# Mutating a nanobody against a TRASH domain-containing protein

The target is a TRASH domain-containing protein from a Heimdallarchaeota archaeon.

Target sequence: MVSELKLDSMFRIQTLLLLKKDEAMSGYDIAKELERTTGKKPSSGKLYPFLHELREKKYIEEISDDSHGARSKSSYLLTDDGFELVRELITRMSNLLEARLEQLLESCHHCGVQLYDSKVTKQFDGKELLFCCEHCMSAFIEMKNKN

Starting nanobody, numbered sequentially: QVQLVESGGGLVQPGGSLRLSCAASGSTSSTYYMGWYRQAPGKQRELVAHILGSGSTDYADSVKGRFTISRDNAKNTVYLQMNSLKPEDTAVYYCNENALSLLGGFGGGFTVTESWGQGTQVTVSS

This is the structural model for those sequences.
Amino acid sequence: MVSELKLDSMFRIQTLLLLKKDEAMSGYDIAKELERTTGKKPSSGKLYPFLHELREKKYIEEISDDSHGARSKSSYLLTDDGFELVRELITRMSNLLEARLEQLLESCHHCGVQLYDSKVTKQFDGKELLFCCEHCMSAFIEMKNKN
Amino acid sequence: QVQLVESGGGLVQPGGSLRLSCAASGSTSSTYYMGWYRQAPGKQRELVAHILGSGSTDYADSVKGRFTISRDNAKNTVYLQMNSLKPEDTAVYYCNENALSLLGGFGGGFTVTESWGQGTQVTVSS
């Protein structure tokens, strides 16, 4: 038996990433946070069907607020299964970003740290080598000269 | 799509041991969770043990110290070693797998897939 959940829009991914195991959020809270982070508030007709799908698949649980004097208000928490899904989603997105950064960023030839703004260069054996600092450059050259 | 086939169930006396196997076929590179669940007659299905893609494991309190979950990545197989079996361990044992797959490239999104095996019967009887 196979069950499937599609996270095929940024709305779905962003909504799932906002949910927490230790702090409940109402649909209103979720919509406001999505507006704050993306600049666009989702419609109720988009948000609530997705929350229903997550609950049916047991990735979230619904907590009702039965406060008197106000209309009943539902809040949502990640379940254990939902938390594991979010953790994996974050890991996959982080790995994809890291792979792209490795392609875009240069690394220190001695220690391997990625070079963002500042770097030191040295010509060695006809090649330009990059280092994060003078100490790494000096250590690399000293090691090569003594070996 | 992943297909799961359980094996290793059977009849055993109290205090005995069994080793359940769950062979996964199809694409398993996207798997982030594999678990064993059990369901006794008239009861709800309950988690017994799971193993995450990281190798991290966890167990239900009722089986800690007696059961061990493990994975052989080369064979795409998850095992449940069950020792010191008790009559209350009698149930149908199900293998479960969850995967997070890319939908095309980076901007295409993801699909979450949950798969279940058919189950294998474990009976502990004096």

All structures and binding effects here are computed rather than measured.

## T28S

Binder T28, in CDR1, makes no steady target contact. Does T28S leave affinity intact?

Result: Yes, predicted affinity holds. Serine makes no steady contact either, so the lost methyl group probably matters little. The starting design remains the baseline.

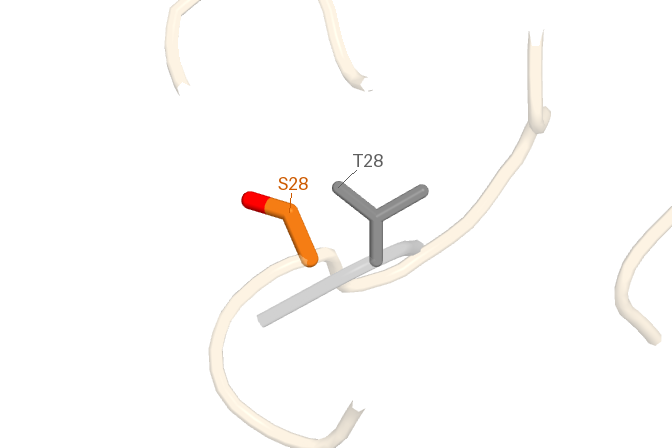
T28S, with the old side chain gray and the new one orange; target residues, otherwise blue, are too distant to appear. These views use one predicted model apiece and draw its polar contacts as dashes; the description keeps to bonds found in a majority of the models.

## Y32H

Y32, in CDR1, rests against target E84, L85 and E88. Is Y32H neutral for binding?

Result: No, it is predicted to be strongly detrimental, and Y32 stays. The variant has no reliable bound structure to explain why, but the smaller, more polar histidine may cover this helix poorly.

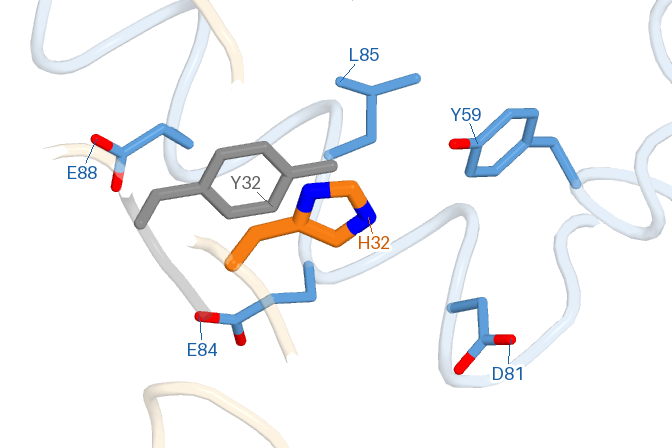
Y32H beside target Y59, D81, E84, L85 and E88.

## Y33R and L52Y

Binder Y33 (CDR1) has no steady partner, while L52 (CDR2) touches target E84. Do Y33R and L52Y together raise, lower or preserve binding?

Result: They raise predicted binding and enter the baseline. R33 forms a salt bridge with target D81, while Y52 hydrogen-bonds to D81 and lies against D81 and E84. Binder S54 and S56 also gain hydrogen bonds to E84, although binder D58 nears the like-charged target D80 and some contacts with the target's N-terminal segment disappear. A positive charge and a hydroxyl plausibly suit this acidic helix, but their contributions are not separated.

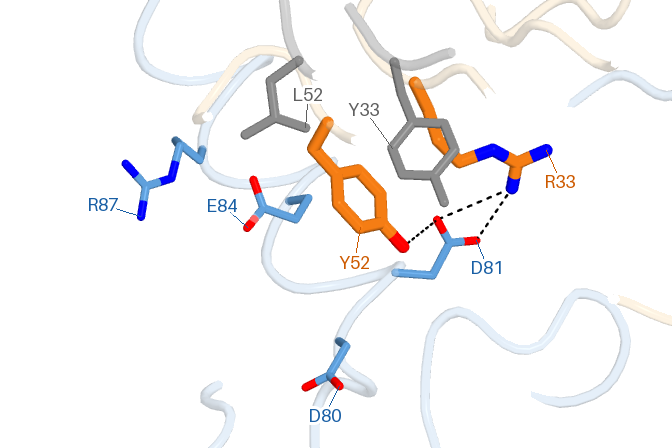
Y33R and L52Y with target D80, D81, E84 and R87.

## D58N and N98Y

Binder D58 (CDR2) sits near target D80, and binder N98 (CDR3) grazes target Y59. Is the D58N, N98Y variant likely to gain or lose affinity?

Result: Likely neither; predicted affinity holds and the baseline stays. N58 removes the like-charge pairing and Y98 meets target E4, but binder S56 loses its hydrogen bond. These effects may be small or may cancel.

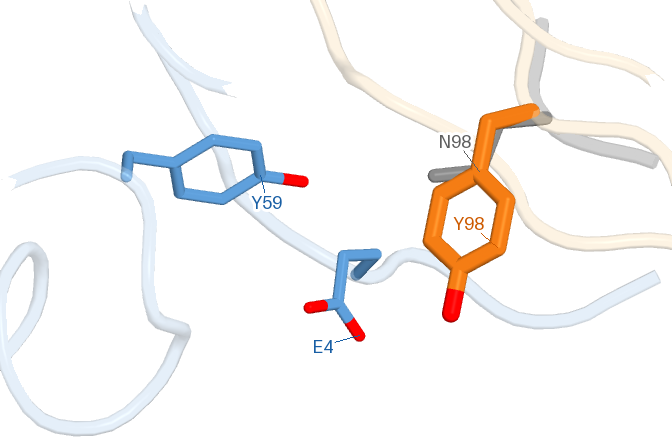
N98Y with target E4 and Y59.

## L100I and F106I

In CDR3, L100 contacts target L85, E88 and L89, with a backbone hydrogen bond to R92. Binder F106 touches target L96. Do L100I and F106I weaken binding?

Result: Yes, modelled binding weakens, and both are dropped. I100 keeps the hydrogen bond but trades packing against L89 for R92, while I106 loses L96. Reduced hydrophobic coverage is a likely cause, though either mutation could be responsible.

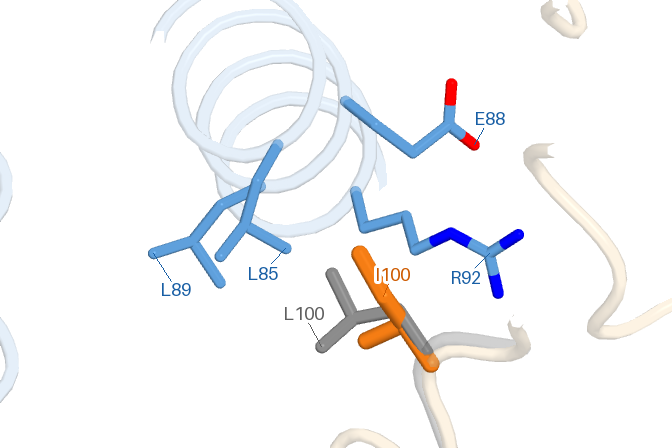
L100I with target L85, E88, L89 and R92.

## F110I

F110, in CDR3, pairs its backbone with target L7 and nestles among L7, L89, R92 and M93. Does F110I outperform the baseline?

Result: No, it is predicted to underperform, so F110 stays. Isoleucine retains L7 and L89 and reaches target I13, but loses R92 and M93. The larger ring probably bridges the target's strand and helix better.

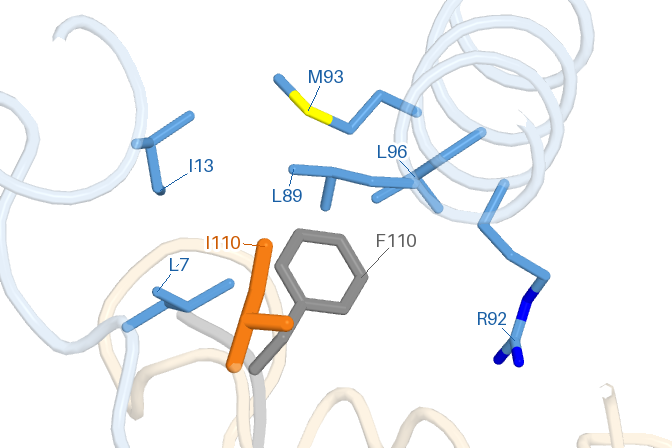
F110I among target L7, I13, L89, R92, M93 and L96.

## Y52R and T113V

Binder Y52 engages target D81 and E84, while T113 (CDR3) touches target M1. Do Y52R and T113V leave affinity intact?

Result: No, predicted affinity drops, and neither is kept. R52 forms a salt bridge with D81 and contacts target D80 and E84, while V113 only brushes target V2. Binder S56 and L100 lose hydrogen bonds, which may contribute, but this variant alone cannot assign blame.

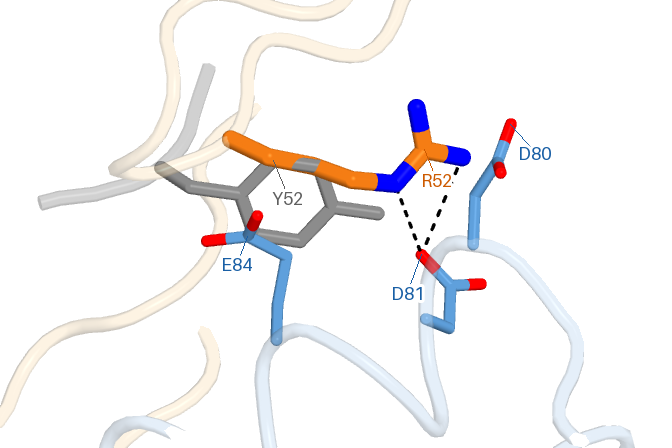
Y52R with target D80, D81 and E84.

## S101T and T111V

In CDR3, S101 skims target R92, and T111 hydrogen-bonds to the backbone of target L5. Are S101T and T111V together neutral?

Result: Yes, they are predicted to be neutral, and the baseline stays. T101 has no steady partner. V111 cannot form the side-chain hydrogen bond but leans on target K6, perhaps compensating.

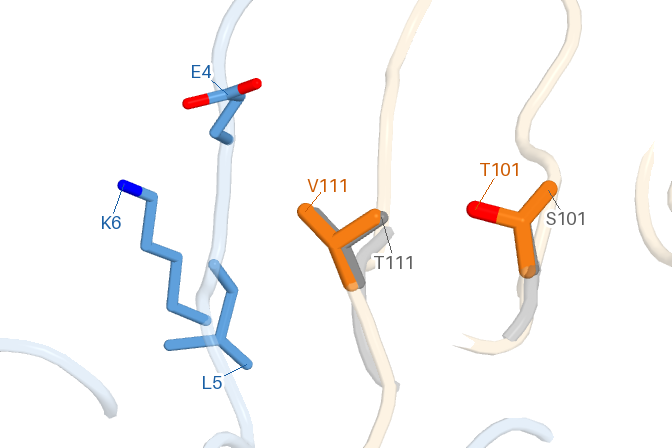
S101T and T111V with target E4, L5 and K6.

## Y52R

Consider Y52R alone, replacing the binder ring that lies against target D81 and E84. Does it raise, lower or preserve binding?

Result: It lowers predicted binding, so Y52 stays. Arginine again forms a salt bridge with D81, and binder S56 again loses its bond to E84. Tyrosine's shape seems to serve this position better than a complementary charge does.

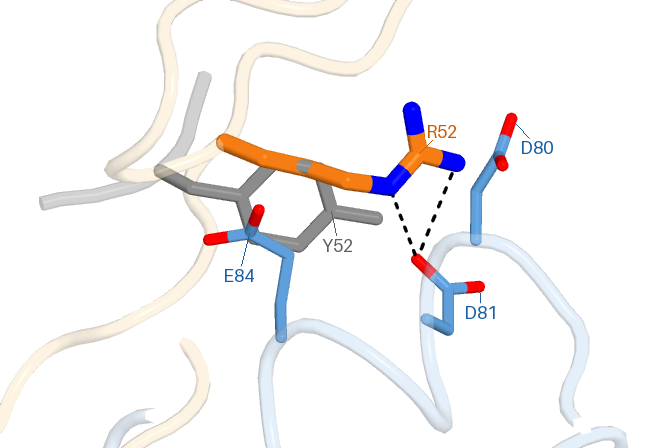
Y52R beside target D80, D81 and E84.

## N98R

Binder N98 makes only glancing contact with target Y59. Is N98R likely to gain or lose affinity?

Result: It is predicted to gain affinity and joins the baseline. R98 forms salt bridges with target E4 and D81 and hydrogen-bonds to Y59. Its length and charge probably let it link acidic residues on the strand and helix, which neither asparagine nor the earlier tyrosine does.

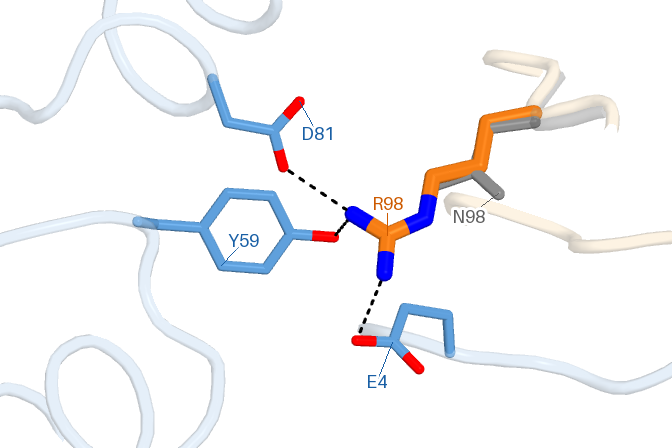
N98R with target E4, Y59 and D81.

## S101G and T111V

Binder S101 now has no steady contact, while T111 hydrogen-bonds to target S3 and the L5 backbone. Do S101G and T111V weaken binding?

Result: No, predicted binding looks unaffected, and the baseline stays. G101 grazes target R92 and V111 rests on S3, suggesting that the threonine's hydrogen bonds are dispensable.

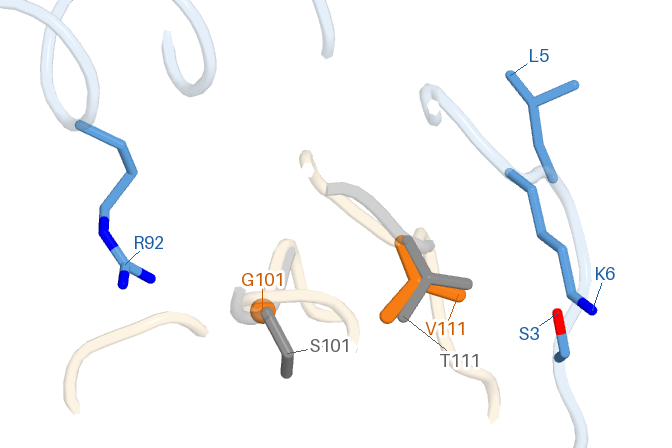
S101G and T111V with target S3, L5, K6 and R92.

## R33Y and T111V

Binder R33 pairs with target D81, and T111 bonds to target S3 and L5. Does the R33Y, T111V variant outperform the baseline?

Result: No, it is predicted to underperform and is dropped. Y33 hardly reaches D81, V111 contacts target E4 and K6, and binder R98 loses E4 and Y59. The disrupted charge network is a plausible cause, since T111V is tolerated in other pairs, though neither mutation is isolated.

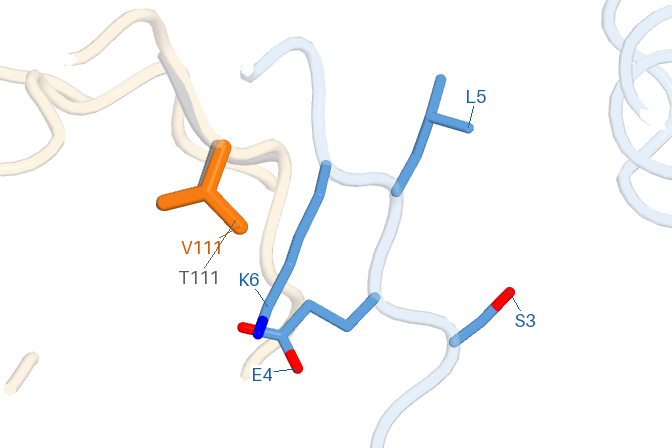
T111V with target S3, E4, L5 and K6.

## G53S and T111V

Binder G53, in CDR2, has no steady partner, and T111 still bonds to target S3 and L5. Do G53S and T111V leave affinity unchanged?

Result: No, predicted affinity increases, and both enter the baseline. S53 hydrogen-bonds to target E88 and V111 touches S3. Binder S54 gains contact with target R87, while binder F106 loses target L96. The added hydroxyl may help secure CDR2 on the helix, but the gain belongs to the pair.

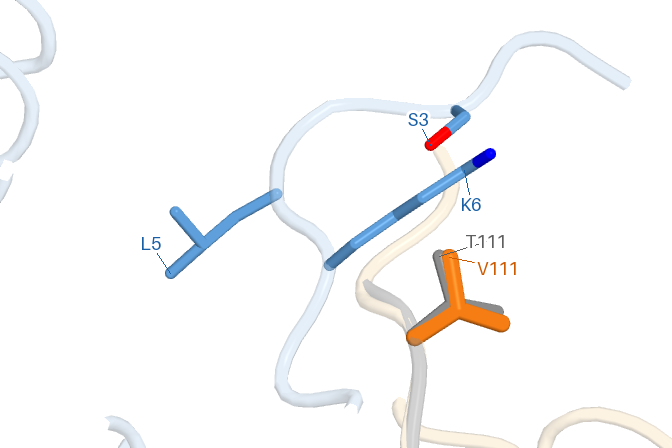
T111V with target S3, L5 and K6.

## Y52L and L102F

Binder Y52 engages target D81 and E84, and L102 (CDR3) lies against target L96. Are Y52L and L102F together neutral?

Result: No, they are predicted to be strongly detrimental and are dropped. L52 scarcely reaches E84, and F102 only brushes L96. Binder S53 and S54 also lose their hydrogen bonds, suggesting a loosened CDR2, although either mutation may contribute to the decline.

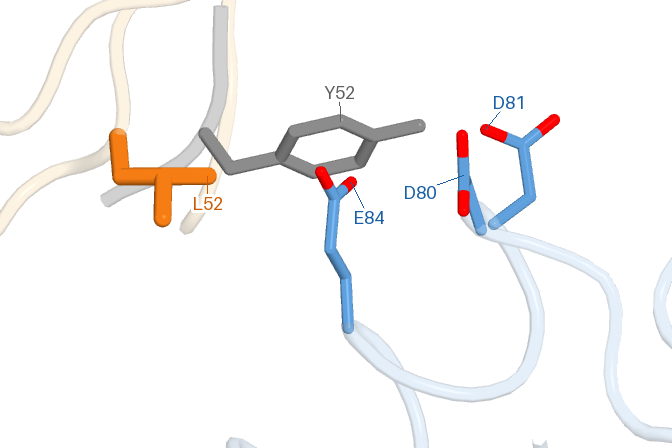
Y52L with target D80, D81 and E84.

## S30F and V112I

Binder S30 (CDR1) grazes target R92. V112 (CDR3) pairs its backbone with target E4 and L5 and sits against both and L85. Do S30F and V112I raise, lower or preserve binding?

Result: They lower predicted binding and are not kept. F30 settles on R92 and I112 adds target L7, but binder L100 loses its L85 contact and its bond to R92. The added bulk may displace L100.

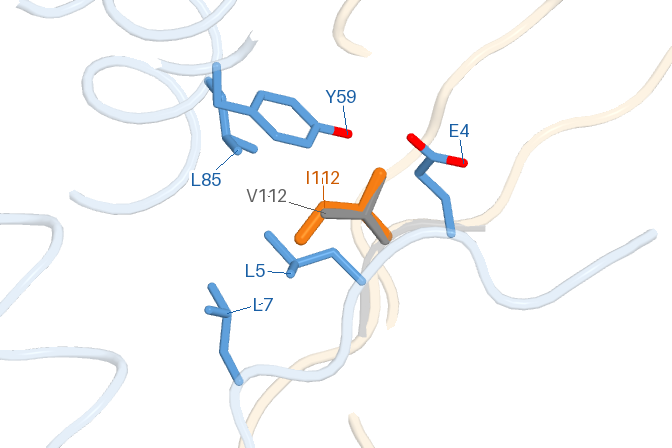
V112I with target E4, L5, L7, Y59 and L85.

## The final design and what the target wants

The best design carries Y33R, L52Y, G53S, N98R and T111V. It is predicted to bind far better than the start, with a confidently modelled interface.

Final sequence: QVQLVESGGGLVQPGGSLRLSCAASGSTSSTYRMGWYRQAPGKQRELVAHIYSSGSTDYADSVKGRFTISRDNAKNTVYLQMNSLKPEDTAVYYCNERALSLLGGFGGGFVVTESWGQGTQVTVSS

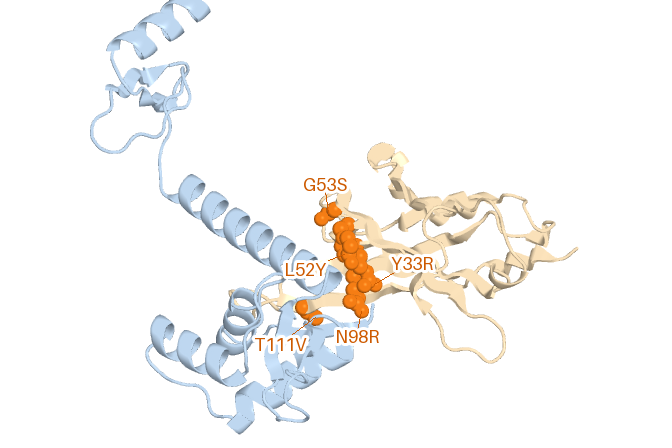
The final complex, with the target pale blue, the binder pale orange and mutated side chains as orange spheres.

The predictions favor a binder that grips both the target's N-terminal strand and its helix spanning D80 to L96. Against the acidic residues, they favor arginines at binder positions 33 and 98, tyrosine at 52, and small hydrogen-bond donors at 53, 54 and 56. Binder Y32, L100 and F110 supply aromatic and hydrophobic packing, while the backbones of 110, 112 and 114 pair with the target strand. Binder positions 28, 101 and 111 tolerate the small side chains tried.

The predictions disfavor histidine at binder position 32, isoleucine at 110 and arginine at 52, despite its salt bridge. They also disfavor combinations that add local contacts while breaking those of binder R98 or L100.